The target is glutaredoxin from Georgenia.

Target sequence: MTTRITIVTTPVCHFQEEVRQTLDALARDYPLEVREVALDSREGHALVNAHRPAMMPLVLVDDVYLSEGPLARRSLEGLLLARHEAVPAGR

Starting antibody Fv, numbered sequentially along each chain: VH: QVQLVESGPALVKPTQTLTLTCSFSGFSLSTSGYFASWIRQPPGKALEWLALIFSGDRKDYSSSLKTRLTISKDTSKSQVVLTMTNMDPVDTATYYCARHDLSTAFGFPGFELWGRGTLVTVSS VL: QPVLTQPPSASGTPGQRVTISCSGSSSDLEGLFLSWYQQVPGTAPKLLIYGRDLRPSGVPDRFSGSKSATSASLAISGLQSEDEADYYCAAADFSDSLDLVFGGGTKLTVL

This is the structural model for those sequences.
Amino acid sequence: MTTRITIVTTPVCHFQEEVRQTLDALARDYPLEVREVALDSREGHALVNAHRPAMMPLVLVDDVYLSEGPLARRSLEGLLLARHEAVPAGR
Amino acid sequence: QVQLVESGPALVKPTQTLTLTCSFSGFSLSTSGYFASWIRQPPGKALEWLALIFSGDRKDYSSSLKTRLTISKDTSKSQVVLTMTNMDPVDTATYYCARHDLSTAFGFPGFELWGRGTLVTVSS
Amino acid sequence: QPVLTQPPSASGTPGQRVTISCSGSSSDLEGLFLSWYQQVPGTAPKLLIYGRDLRPSGVPDRFSGSKSATSASLAISGLQSEDEADYYCAAADFSDSLDLVFGGGTKLTVL
């Protein structure tokens, strides 16, 4: 099961590259699909209005809020590990 | 209308092995994503996590009780089973089974479904 | 594995807002998944809050949660007599060695 990550970005955000690097690293070990949404798009405005982050970037997992600003790798990795362990062993 | 029902002995003597069964209805253990857990509560005291099993068969145990616990599942019987060795009167508690459904796409972990619990008294 | 500390009791009158805290002993809560449970005496626990501030279907929006790096809080607004119960926070770490822990519980009395 592929986990869908949405990251809402701005042109001037200090945490954005670190968050991308974290997502890229986790995508090597887990089935992730990452899409970026610019804040200045219609969808970006809708997401920010819905979640009201105080910092950027805004990160969603399967359309549910995960983080704003810096992303703790441990929190996303823990969620991905739990989902990995939920897949039946193919018995 | 998913349900969990715990079953097992109401009375156990010190040093005996406790076996508890959690029976699922309305939910497939063979095709669903989930984790299931046993949690106990001594009378008048806090909840204490014991063990957890994922649908992928990974098992995790409370570090303080790990040597006494075994969790398993039998998907054909829709059951999750806990075995706890060397019972002692301090193990007197209500034992609950609980589940988190991981087959939905969004969920963050949390036990959204609990059994009614079963009281196990450990007494000579 | 963190130790989760809750006040042993809390109280309020109908209509008031009450908060119940949950703090880690020496560990950062940042990477952990928090959840809150209500237990009416003689019944099984019921999930109130998980994730950031998610409520299962059937849980009123007067229940809300928050989390910081070192603590979490459950807030109950518009307090009602049926809110009298025990409340537990729980934390889960699914990374290396899964360990799930419950707080000691808070008995809420509605005066």

Every structure and binding effect here is predicted by computer rather than measured.

## Mutant 1

VH G56 in CDR-H2 shares a backbone hydrogen bond with target E85, and VL L32 in CDR-L1 grazes target R74. What happens with VH G56E and VL L32W?

The mutant underperforms the starting reference in silico and has no reliable pose. A glutamate beside target E85 may be repelled, or the tryptophan may crowd the interface.

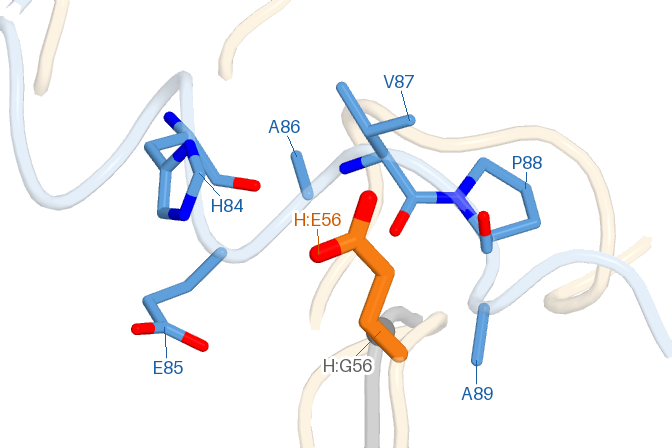
VH G56E, overlaid on the reference pose near target E85 and A86, with the old side chain gray, the new one orange and target residues blue. Throughout, dashed lines are the polar contacts of just the one model drawn; the description keeps to bonds found in a majority of the models.

## Mutant 2

VH R58 in CDR-H2 rests against target E85, and VH F106 in CDR-H3 against target V64. How do VH R58K and F106R fare?

The predicted effect is neutral, so the reference stays. Lysine keeps the E85 contact, the new arginine only brushes target R83, and VL R52 loses its salt bridge to target E68. The phenylalanine's packing appears dispensable.

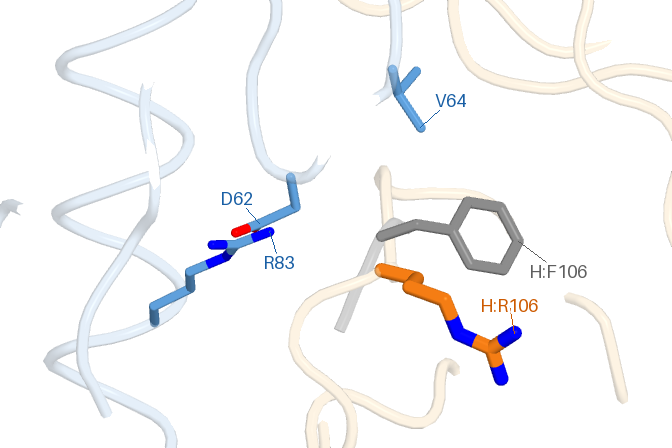
VH F106R with target D62, V64 and R83.

## Mutant 3

VH R58 lies against target E85, while the backbone of VH A105 in CDR-H3 hydrogen-bonds to target R83. What follows from VH R58Y and A105L?

The predicted effect is negative, and the pose becomes uncertain. Tyrosine removes a positive charge beside E85 and leucine adds bulk to a close-fitting loop; either could be responsible.

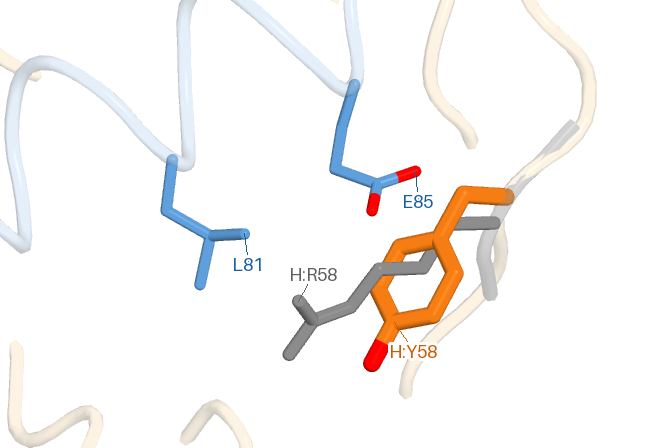
VH R58Y, overlaid on the reference pose near target L81 and E85.

## Mutant 4

VH Y34 in CDR-H1 lightly touches target A86, as VH P109 in CDR-H3 does target L79. What do VH Y34V and P109M do?

In silico the pair underperforms, with no dependable placement. Such faint contacts hardly explain the loss, so one or both residues may support loop shape.

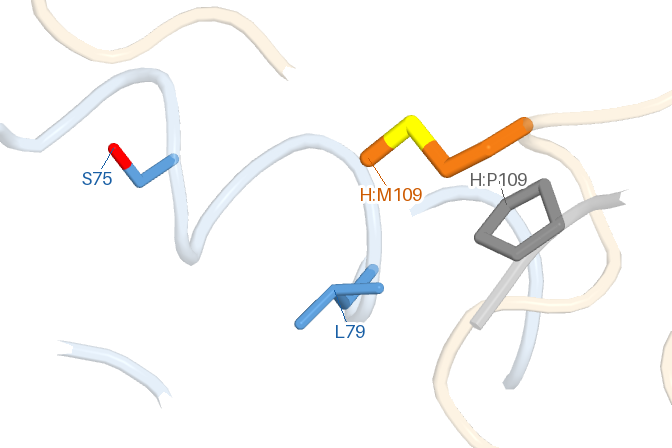
VH P109M with target S75 and L79.

## Mutant 5

VH G33 in CDR-H1 just reaches target A86. What is the effect of VH G33N?

This mutant outperforms in silico and becomes the reference. Asparagine packs against A86, and VH R58 gains a salt bridge to target E85. The added side chain may settle the antibody against the end of this helix.

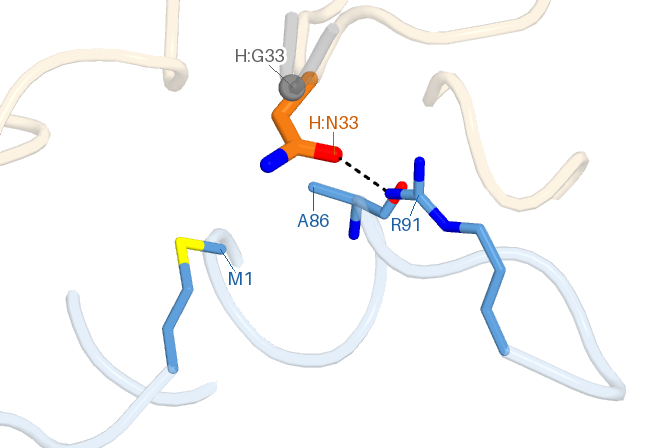
VH G33N with target M1, A86 and R91.

## Mutant 6

VH F106 packs against target V64. How does VH F106G compare?

The predicted effect is positive, and the mutation is carried forward. Glycine only skims target D62, V64 and R83, so direct packing does not explain the gain. Shedding a side chain may let CDR-H3 sit more comfortably, which the long arginine tried earlier would not do.

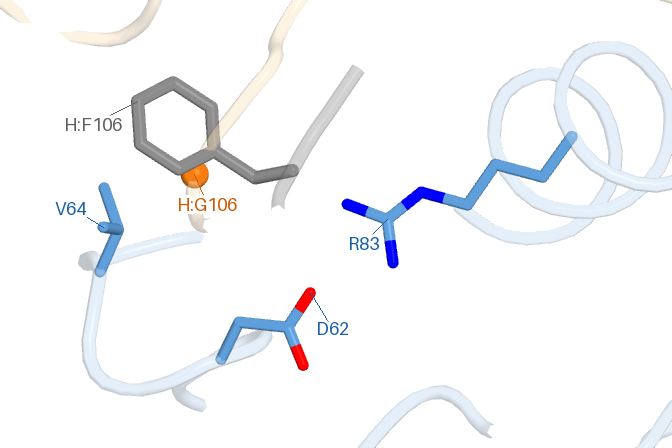
VH F106G with target D62, V64 and R83.

## Mutant 7

VL F94 in CDR-L3 lies across target G78 and A82. What does VL F94W change?

Predicted binding is about the same, and the reference stands. Tryptophan covers G78 but no longer packs against A82. The flat patch left by these small helix residues seems to accept either ring.

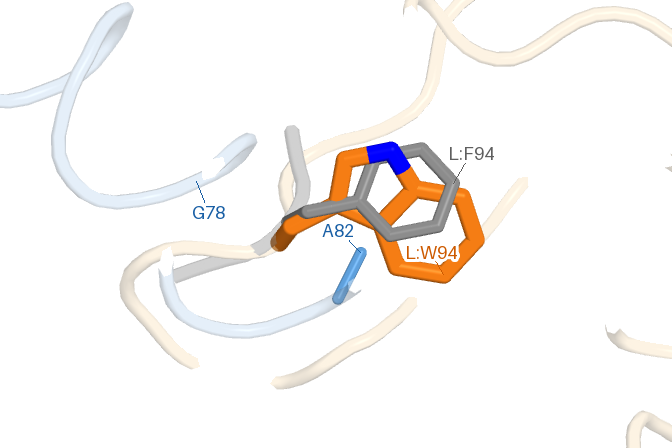
VL F94W with target G78 and A82.

## Mutant 8

VH G56 now makes backbone hydrogen bonds with target E85 and A86, and VL D93 in CDR-L3 grazes target R74. What comes of VH G56I and VL D93T?

The mutant underperforms badly in silico and yields no trustworthy pose. As in mutant 1, a side chain at VH 56 may obstruct the backbone pairing, though losing the negative charge near R74 could also matter.

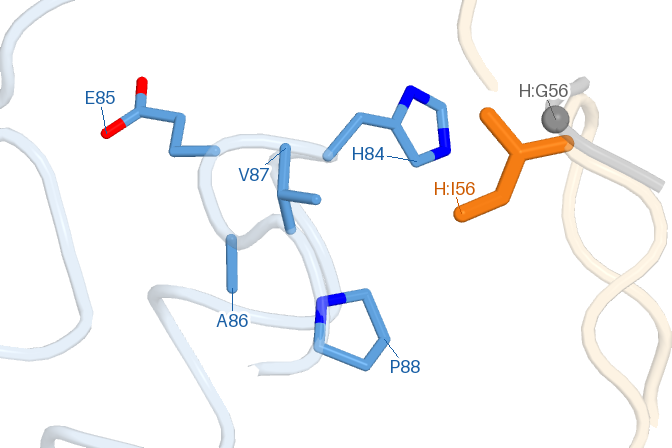
VH G56I with target E85, A86 and their neighbors.

## Mutant 9

VH S55 in CDR-H2 packs against target A86 and hydrogen-bonds to its backbone. How does VH S55V fare?

The predicted effect is strongly negative. Valine keeps the packing, and VH F108 picks up target Y65, but the hydrogen bond disappears. The serine hydroxyl probably matters more than nonpolar contact here.

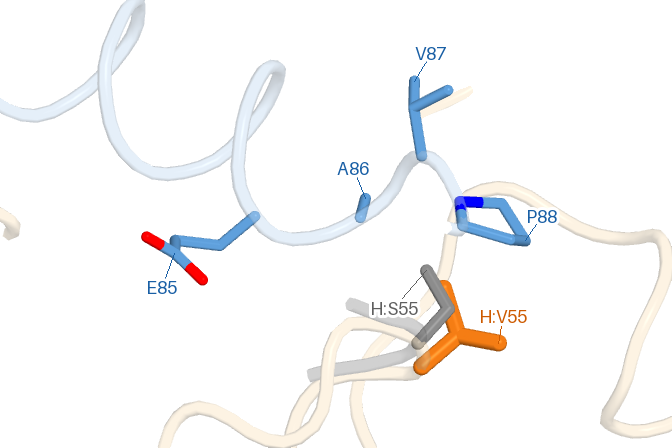
VH S55V with target E85, A86, V87 and P88.

## Mutant 10

The reference still has VH S55 bonded to the backbone of target A86. What about VH S55D?

It underperforms by a wide margin in silico, leaving the pose unresolved. Like valine, a charged aspartate cannot donate a hydrogen bond, and nearby target E85 may also repel it.

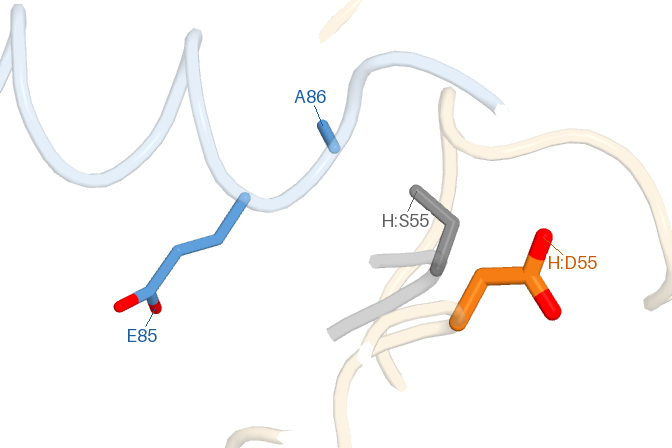
VH S55D with target E85 and A86.

## Mutant 11

VL G31 in CDR-L1 skims target A72, R74 and S75, and VL S95 in CDR-L3 brushes target L81. What results from VL G31D and S95Y?

The predicted effect is negligible, and neither mutation is kept. Aspartate meets R74, while tyrosine lies against R74 and target E77. The added contacts may be offset by the cost of fitting them in.

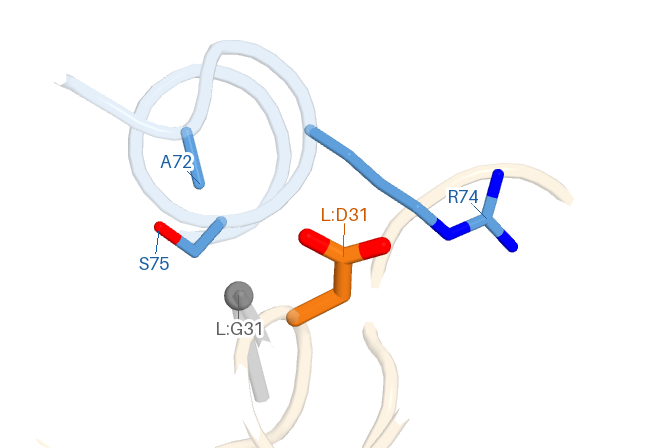
VL G31D with target A72, R74 and S75.

## Mutant 12

VL F33 in CDR-L1 contacts target L66, S75 and L79, and VL F94 covers target G78 and A82. How do VL F33I and F94V perform?

They underperform severely in silico, and no convincing pose emerges. Smaller, branched side chains probably cover the helix less well than rings, though the loss cannot be assigned to either site.

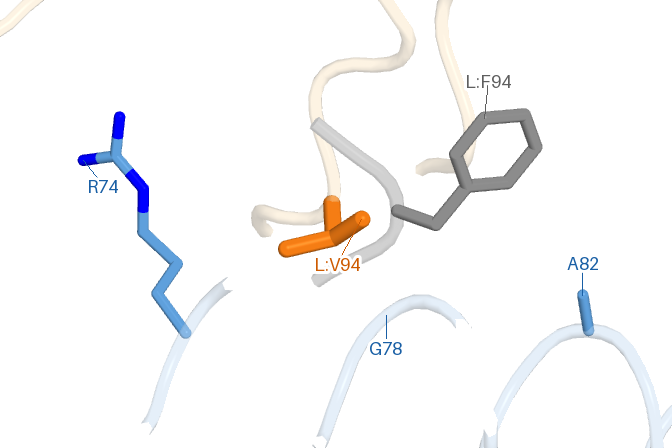
VL F94V with target R74, G78 and A82.

## Mutant 13

VL L54 in CDR-L2 rests on target V64, and VL S95 has only slight contact with target L81. What happens with VL L54E and S95L?

The pair outperforms in silico, giving a new reference. Glutamate still touches V64, and leucine spans target R74, E77, G78 and L81. VH F108 gains target Y65, while VL F94 loses G78. Leucine may fit the helix better than tyrosine did, but the glutamate could share the credit.

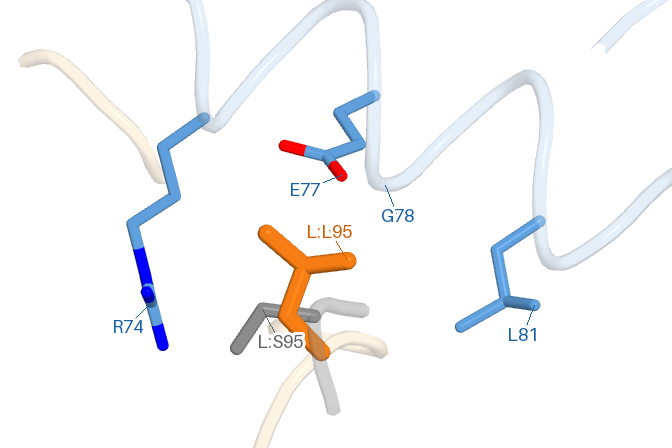
VL S95L with target R74, E77, G78 and L81.

## Mutant 14

VH N33 packs against target A86, and VL G31 grazes target A72, R74 and S75. What is the effect of the reversion VH N33G together with VL G31D?

The predicted effect is positive, and both mutations join the reference. Glycine only brushes target M1 and A86, while aspartate packs against R74. VH L102 gains a backbone hydrogen bond to target R83, VL F94 regains target G78, and VH F108 loses target Y65. Aspartate plausibly complements R74, but since G31D in mutant 11 and the asparagine in mutant 5 fared differently, context seems to matter.

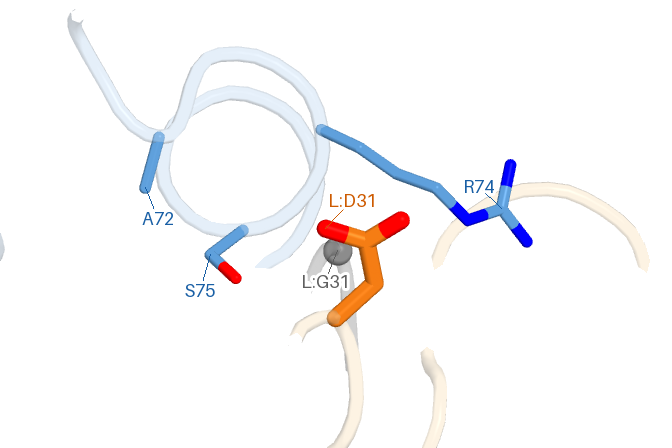
VL G31D with target A72, R74 and S75.

## Mutant 15

VH P109 makes only glancing contact with target L79. What does VH P109V do?

A large negative effect is predicted. Valine finds no consistent contact. VH L102 and G106 lose their backbone hydrogen bonds to target R83 and D62, and VH F108 leaves target V61, although VL L32 gains a backbone bond to target S75. Proline probably holds CDR-H3 in shape, consistent with mutant 4.

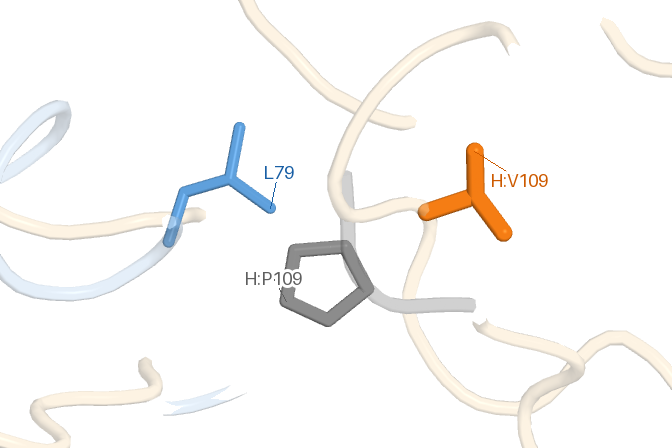
VH P109V with target L79.

## What this target wants

Mutant 14 is the best design, carrying VH F106G and VL G31D, L54E and S95L. It far outperforms the starting antibody in silico, with a moderately confident interface.

Final sequence: VH: QVQLVESGPALVKPTQTLTLTCSFSGFSLSTSGYFASWIRQPPGKALEWLALIFSGDRKDYSSSLKTRLTISKDTSKSQVVLTMTNMDPVDTATYYCARHDLSTAGGFPGFELWGRGTLVTVSS VL: QPVLTQPPSASGTPGQRVTISCSGSSSDLEDLFLSWYQQVPGTAPKLLIYGRDERPSGVPDRFSGSKSATSASLAISGLQSEDEADYYCAAADFLDSLDLVFGGGTKLTVL

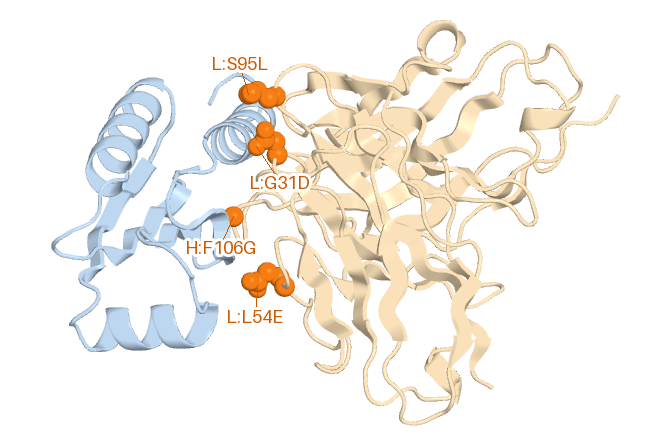
The final complex, with the target pale blue, the antibody pale orange and side chains that differ from the start as orange spheres.

The predictions favor a binder that covers the target helix from R74 to A86 and the neighboring strands. At the helix end, they favor a small hydroxyl at VH 55 to bond with target A86, glycine at VH 56 for backbone pairing with target E85, and arginine or lysine at VH 58. In CDR-H3, they favor glycine at VH 106 and proline at VH 109, with VH F108 on the hydrophobic patch of target V61, V64, L66 and L79.

Along the helix, the favored design has aromatic rings at VL 33 and 94, leucine at VL 95, and the acidic VL D31, D93 and D96 around target R74. VL R52 pairs with target E68.

The predictions argue against replacing VH S55 or P109. Less certainly, because these mutations came in pairs, they also disfavor adding a side chain at VH 56 and shrinking the rings at VL 33 and 94.